# Reading a nanobody interface on BPS1

A histidine, whose ring can both form hydrogen bonds and pack against its neighbors, projects from a helical surface of the chloroplastic protein BPS1 of Arabidopsis thaliana. Together with a nearby phenylalanine, leucines and glutamines, it forms the target site for the nanobody (VHH) variants compared here. All structures and binding effects described are predictions, not measurements.

Target sequence: ASSISKLVPKEKSDILTVSWMKQAMESLCETHNGIKTLITDLELPVSDWEDKWVDVYLDISVKLLDLCNAFSSELTRLNQGHLLLQFALHNLEANSPQNLSKAQSSLDSWKQHIVSKNPRIENCRAILSSLVQTLNLPKVKNSAKGKVLMRALYGVKVKTLYISGVFAAAFSGSSQNLMYLTVSNELPWAQSFMEVQNTMNAEIKNIFLSDGLTVLKELEAVASGVKKLYPAIQQGSIDPISLQPLKDSVTELSNGIDLVSKEVDCFFKILLSGRDTLLENLRSMGASTLQATSPKKAAGKNYRGF

Starting nanobody: EVQLVESGGGLVQPGGSLRLSCAASGFTFSSYYMHWVRQAPGKGLEWVATINQDGSETEYVASVKGRFTISRDNAKKSLYLQMNSLRAEDTAVYYCARGPDWQGWMDYRGQGTLVTVSS

Backbone model:
Amino acid sequence: ASSISKLVPKEKSDILTVSWMKQAMESLCETHNGIKTLITDLELPVSDWEDKWVDVYLDISVKLLDLCNAFSSELTRLNQGHLLLQFALHNLEANSPQNLSKAQSSLDSWKQHIVSKNPRIENCRAILSSLVQTLNLPKVKNSAKGKVLMRALYGVKVKTLYISGVFAAAFSGSSQNLMYLTVSNELPWAQSFMEVQNTMNAEIKNIFLSDGLTVLKELEAVASGVKKLYPAIQQGSIDPISLQPLKDSVTELSNGIDLVSKEVDCFFKILLSGRDTLLENLRSMGASTLQATSPKKAAGKNYRGF
Amino acid sequence: EVQLVESGGGLVQPGGSLRLSCAASGFTFSSYYMHWVRQAPGKGLEWVATINQDGSETEYVASVKGRFTISRDNAKKSLYLQMNSLRAEDTAVYYCARGPDWQGWMDYRGQGTLVTVSS
Repeated sequence: ASSISKLVPKEKSDILTVSWMKQAMESLCETHNGIKTLITDLELPVSDWEDKWVDVYLDISVKLLDLCNAFSSELTRLNQGHLLLQFALHNLEANSPQNLSKAQSSLDSWKQHIVSKNPRIENCRAILSSLVQTLNLPKVKNSAKGKVLMRALYGVKVKTLYISGVFAAAFSGSSQNLMYLTVSNELPWAQSFMEVQNTMNAEIKNIFLSDGLTVLKELEAVASGVKKLYPAIQQGSIDPISLQPLKDSVTELSNGIDLVSKEVDCFFKILLSGRDTLLENLRSMGASTLQATSPKKAAGKNYRGF
Repeated sequence: EVQLVESGGGLVQPGGSLRLSCAASGFTFSSYYMHWVRQAPGKGLEWVATINQDGSETEYVASVKGRFTISRDNAKKSLYLQMNSLRAEDTAVYYCARGPDWQGWMDYRGQGTLVTVSS
């Protein structure tokens, strides 16, 4: 519950910044590590898990890995566009008519690049919709430990779905990916989550109503700087002092993309590790049923010594 | 299929030299602008140098100008980067990339070769 309230930035202007996206992804990493620890601490035998919990967990983890791949694909695409910005800045500094023409062409290509659709991001809508359709708090039979685990998994899923929806909306430039989740009233954090969701969604919708080229603030800052330079490019002369704000915004964007990319990669690794741990436990249970006294051999699925 | 394969990376001391090579296949090499880009650990991609189709024009990022030389051999379908007076900040994975024109757009790049400049 308290980790959810941390998603609301102190400044409204910090929503949909790469700094906020980094913090949101860090929070997901912490949350999913917490689930991994809880599963271990509960020592709940896999035989006591209802079969649909295992199937649901494995299905969710695959879909979350697909979302991470989509997000990484978009961050890579944006980073590739950064080379166009670097080339343009090189030519703007040279400031001859031929160099300014090259710069304008590179900037035009960059603008087309950032508004183009990424099919993997467009597919996130289907993935998120599938995850929402299975969002429920199932009844747990005769297990206090199972009830604790199921409530925790439900909360992790709600948080992950909401943040992933915000990322998908930001990367696609479409509010259609923005989540409007309804959560079980039984949980003490439900009211706090609904308040956070309503606050965040209202501000995000306001950002989508703006006339900007993109909704990511660092990317829009670059786009705005480019737009301001077009009259001078058309006139054939650039004041070198007027380039510094654009150079600063390009640097800030590049650094921010790098930081978010690292956190998405971290989240991917946490999801994969958790999935591998569960699959190893299932193989151990299978080996036990074949022969009660035979120890299970180490499997190749434990690549990192987990 | 388009392939770009970089080689020549390694460990070198500051002030040293390395020559990177890129073997190209699967496309008409002489029709493309070619680029070197690099990625320092934990950083984004940085443009390093560009050479036009016949090698008559080259451009370099300011930090490497005078130290690095980009060249190409269209008969061998090869791109080169001679790196002299190497510095610690040149440590990166170096990628060979192709582009359709002078805009700096890069539609394909190789897997890269690591250059480490360290005492």

Numbering runs sequentially along each chain and follows no antibody scheme. Each variant is made from, and compared with, the working design, meaning the best design so far.

## The CDR2 and CDR3 loops

What happens when the nanobody's CDR2 takes the substitution p.Glu59Ser?

Computed binding goes down. Binder Glu59 hydrogen-bonds to target His90 and rests against it, whereas the serine variant yields no reliable model of the complex. Serine may be a poor partner for the histidine, but its contacts cannot be read.

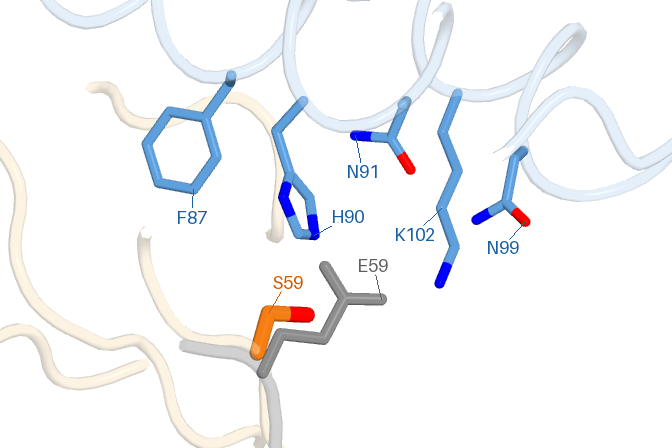
The site of p.Glu59Ser, with the old side chain in gray, the new one in orange and target residues, including Phe87 and His90, in blue. These views use one predicted model apiece and draw its polar contacts as dashes; the text goes by what most predictions agree on, which may be fewer bonds.

How does p.Trp102Tyr in CDR3 fare?

Computed binding is essentially unchanged, so Trp102 stays. Either ring lies against target Lys102, suggesting that the smaller aromatic can do the same job. Elsewhere, binder Glu57 gains a salt bridge to that lysine, and binder Val37 and Ala97 meet target Phe306, without a net benefit.

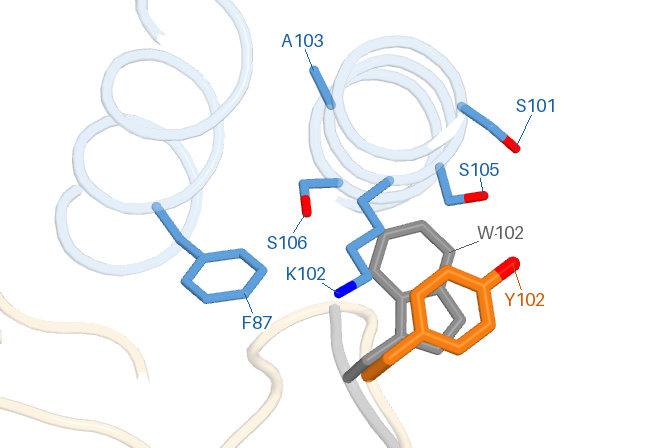
The substitution p.Trp102Tyr beside target Phe87, Lys102 and Ser106.

What does p.Glu59Asp do in CDR2?

It is computed to be favorable, and Asp59 enters the working design. Like glutamate, aspartate hydrogen-bonds to target His90 and packs against it, so the contacts alone do not explain the gain. A side chain shorter by one carbon may present the same carboxylate with less flexibility to lose.

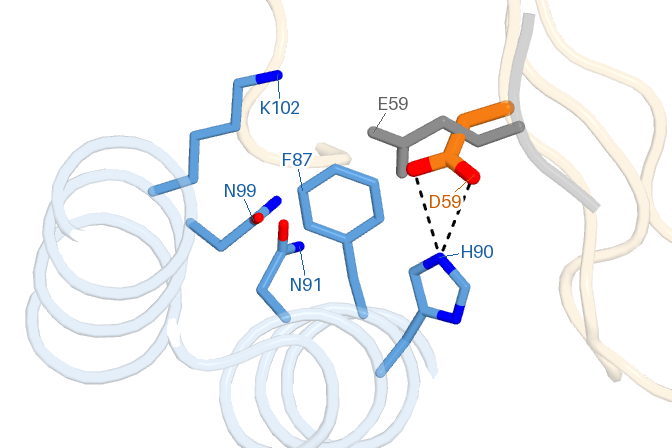
Target Phe87, His90 and Asn91 around p.Glu59Asp.

Does p.Thr50Tyr, also in CDR2, change the prediction?

Computed binding holds about level, and Thr50 is retained. Threonine only grazes target Phe87, while tyrosine packs against it and hydrogen-bonds to target Lys102. Binder Gly42 gains a backbone hydrogen bond to target Lys262 and binder Trp102 reaches Phe87, but binder Gln103 loses its backbone bond to target Ser106. The gains and losses may offset each other.

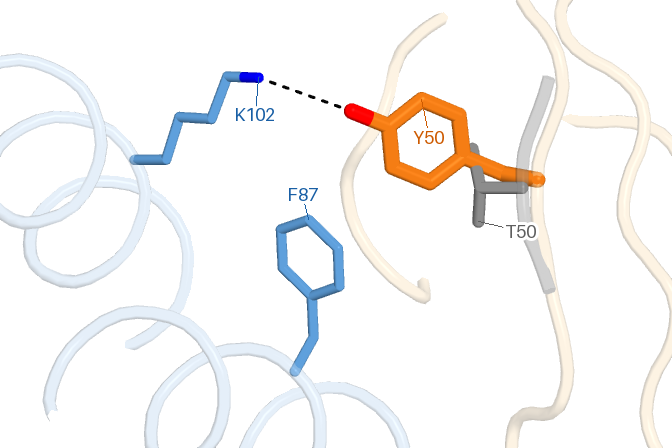
The substitution p.Thr50Tyr with target Phe87 and Lys102.

What follows from p.Asp59Asn in the same loop?

Computed binding falls sharply. Aspartate engages target His90, but the asparagine variant cannot be placed on the target with confidence. Because the two side chains are nearly the same size, the likely cause is the missing negative charge, which would particularly suit a protonated histidine.

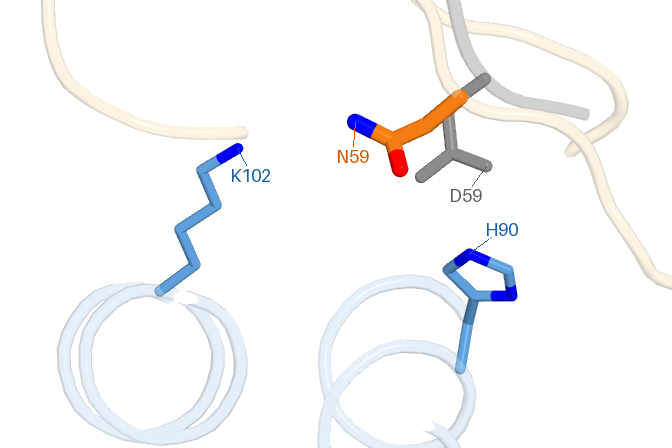
A view of p.Asp59Asn with target His90 and Lys102.

## CDR3 against the target helices

How does the design respond to p.Trp105Ser?

The substitution is computed to be roughly neutral and is not carried forward. Binder Trp105 lies against target Leu84 and His113, whereas serine merely brushes target Leu84 and Ser109. Neighboring binder Met106 gains a backbone hydrogen bond to target Gln80 and contact with target Phe87, which may compensate for the missing ring.

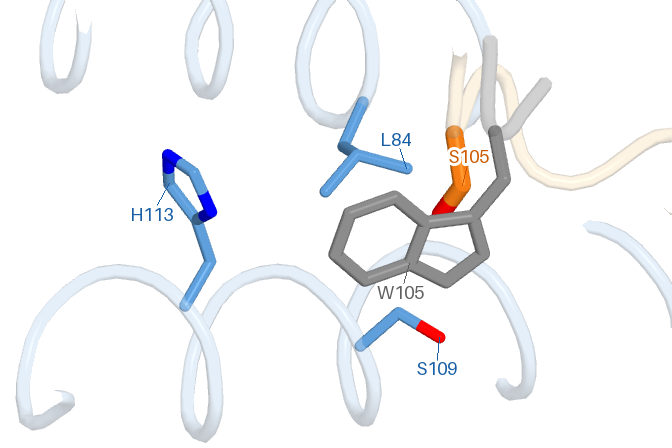
Target Leu84, Ser109 and His113 around p.Trp105Ser.

One position along, what is the effect of p.Met106Trp?

There is little change in computed binding, and methionine stays. Methionine contacts target Leu83, and tryptophan extends that packing to target Gln80. Binder Leu45 and Trp102 also gain packing, but binder Gln103 loses hydrogen bonds to target Ser106 and Ser109. The bulky ring may win its contacts by shifting the rest of the loop.

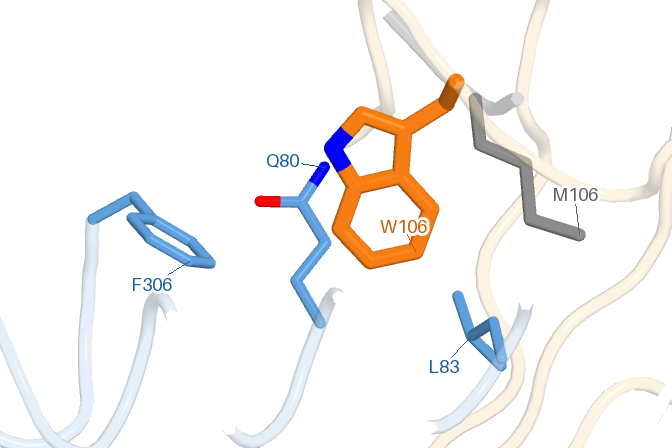
The substitution p.Met106Trp with target Gln80, Leu83 and Phe306.

What about p.Met106Phe?

Computed binding goes up slightly, and Phe106 joins Asp59 in the working design. Phenylalanine keeps methionine's contact with target Leu83 and adds both packing and a backbone hydrogen bond to target Gln80. Its single ring plausibly fills this space without the disturbance seen with tryptophan.

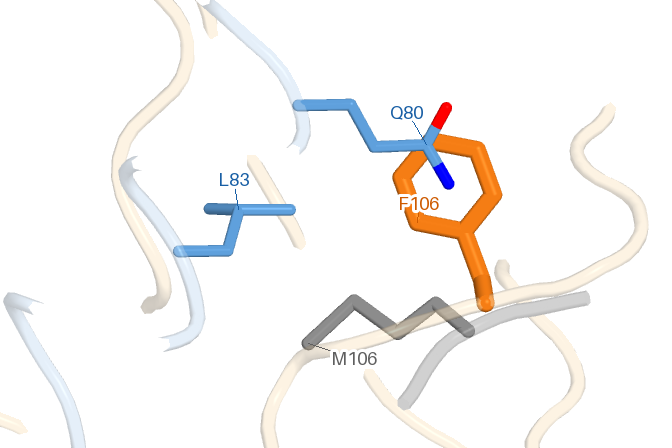
A close-up of p.Met106Phe beside target Gln80 and Leu83.

Where does p.Trp102Met leave the design?

This variant is computed to be unfavorable. In the working design, binder Trp102 rests on target Phe87 and Lys102, while methionine makes only glancing contact with Phe87. New polar contacts appear, including a salt bridge from binder Glu57 to target Lys102, but binder Leu45 loses its backbone bond to target Asn79. Since tyrosine is tolerated, position 102 seems to prefer a broad aromatic face.

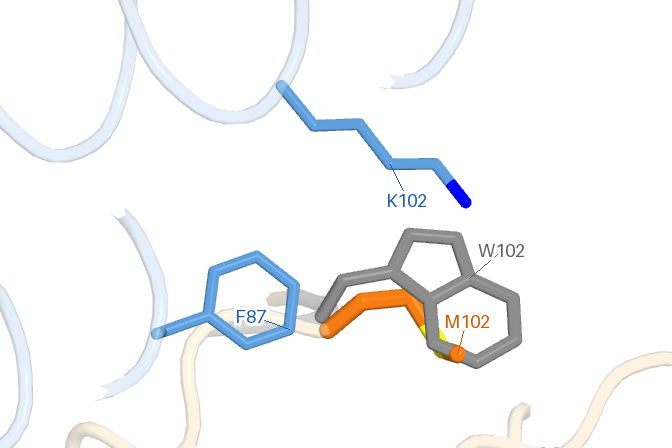
Target Phe87 and Lys102 next to p.Trp102Met.

What results from p.Phe106Gly?

Computed binding drops steeply. Binder Phe106 covers target Gln80 and Leu83, and with glycine no dependable bound arrangement emerges. Methionine, tryptophan and phenylalanine all supply hydrophobic bulk here, so its removal probably leaves a gap and may also loosen the loop.

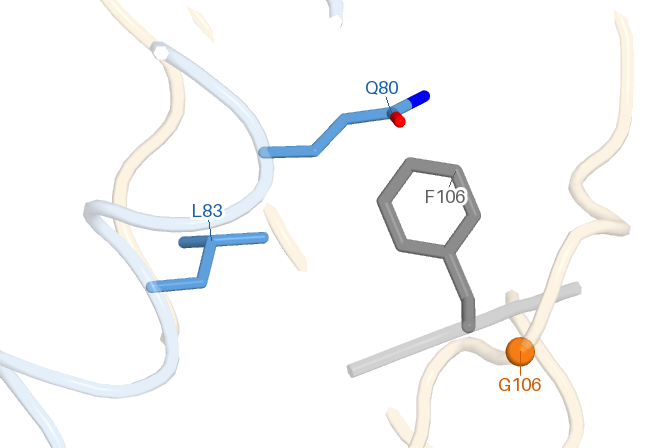
The substitution p.Phe106Gly with target Gln80 and Leu83.

How does p.Gln103Tyr compare with the working design?

It is computed to be unfavorable. Binder Gln103 now packs against target Leu84, Phe87 and Ser106 and hydrogen-bonds to target Ser105. Tyrosine bonds to both serines but gives up the Leu84 and Phe87 contacts, and binder Phe106 loses its hold on target Gln80. The rigid ring may push the loop out of position.

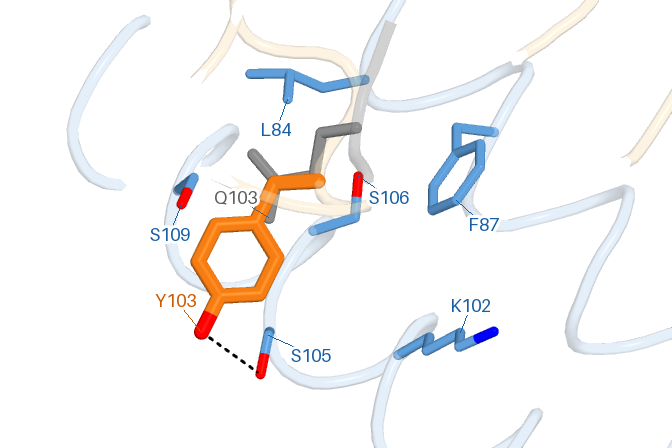
Target Leu84, Phe87, Ser105 and Ser106 around p.Gln103Tyr.

And how does p.Gln103Ser compare?

Computed binding goes up, and Ser103 is carried forward. Of glutamine's contacts, serine keeps only the packing against target Phe87, so direct interactions do not account for the improvement. A small side chain may let the surrounding loop settle with less strain.

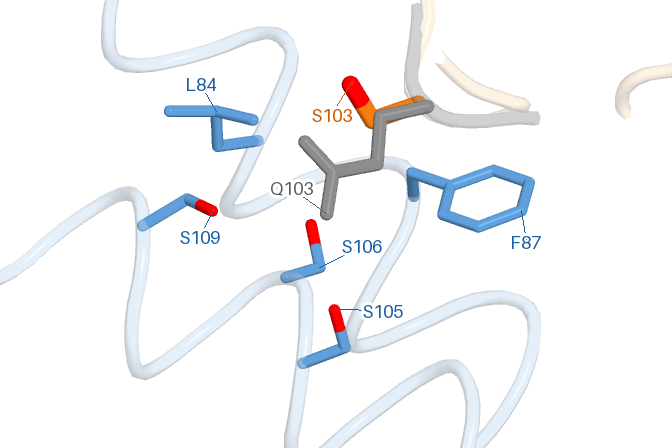
A view of p.Gln103Ser with target Leu84, Phe87 and Ser105.

## Both loops around target Phe87

In CDR2, what does p.Asp59Gln do?

The substitution is computed to be strongly unfavorable. Glutamine lies against target Phe87 and lacks aspartate's hydrogen bond and packing with target His90. Binder Leu45 also loses contact with target Gln80. Taken with serine and asparagine, this suggests that polarity alone is insufficient and that the carboxylate matters.

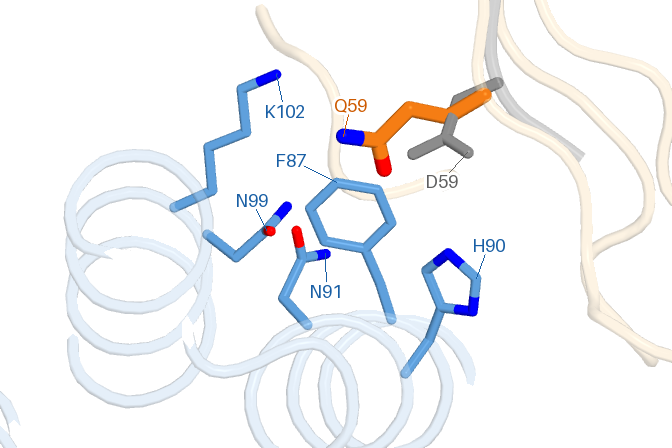
The substitution p.Asp59Gln near target Phe87, His90 and Asn91.

In CDR3, what does p.Ser103Trp do?

Computed binding goes down by a large margin. Serine touches target Phe87, and tryptophan reaches target Leu83 and Leu84 as well. However, binder Leu45 loses its backbone bond to target Asn79 and its packing with target Gln80, and binder Asp59 no longer packs against target His90. As with tyrosine, a large ring here appears to unseat other parts of the interface.

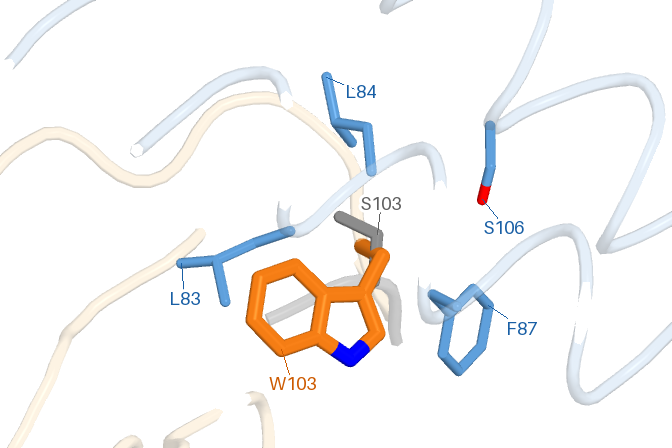
Target Leu83, Leu84, Phe87 and Ser106 around p.Ser103Trp.

## The whole interface

The best design carries p.Glu59Asp + p.Gln103Ser + p.Met106Phe. Its computed binding is far better than that of the starting nanobody, and its interface is predicted with confidence.

Final nanobody: EVQLVESGGGLVQPGGSLRLSCAASGFTFSSYYMHWVRQAPGKGLEWVATINQDGSETDYVASVKGRFTISRDNAKKSLYLQMNSLRAEDTAVYYCARGPDWSGWFDYRGQGTLVTVSS

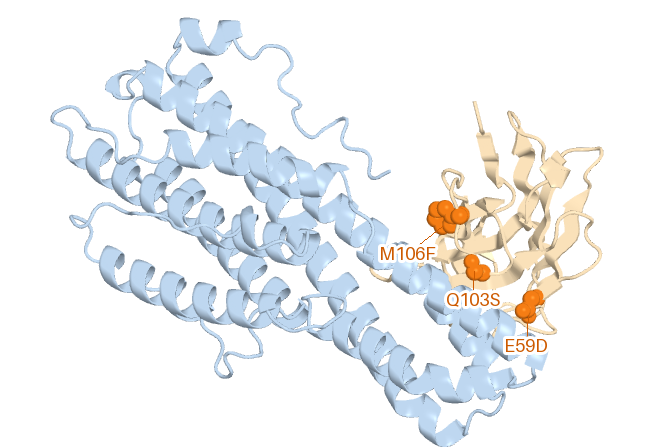
The final complex, with the target in pale blue, the binder in pale orange and the side chains that differ from the start as orange spheres.

Against this target, the predictions favor an acidic side chain at binder position 59, facing target His90, with aspartate ahead of glutamate. In CDR3 they favor an aromatic ring at 102 against target Phe87 and Lys102, a small residue such as serine at 103, and hydrophobic bulk at 106 over target Gln80 and Leu83, where phenylalanine has a slight edge. Binder positions 50 and 105 look more permissive, though each has only one substitution as evidence.

The modelled interface also rests on framework residues that no variant tests. Binder Val37 and Leu45 cover target Leu83, and binder Trp47 lies against target Phe87 and His90. Backbone hydrogen bonds tie this framework region to target Asn79, Gln86 and Asp258.

The predictions argue against a neutral side chain at binder position 59, loss of the ring at 102, a large aromatic at 103 and glycine at 106. They give little reason to add local contacts at the expense of those elsewhere in the interface.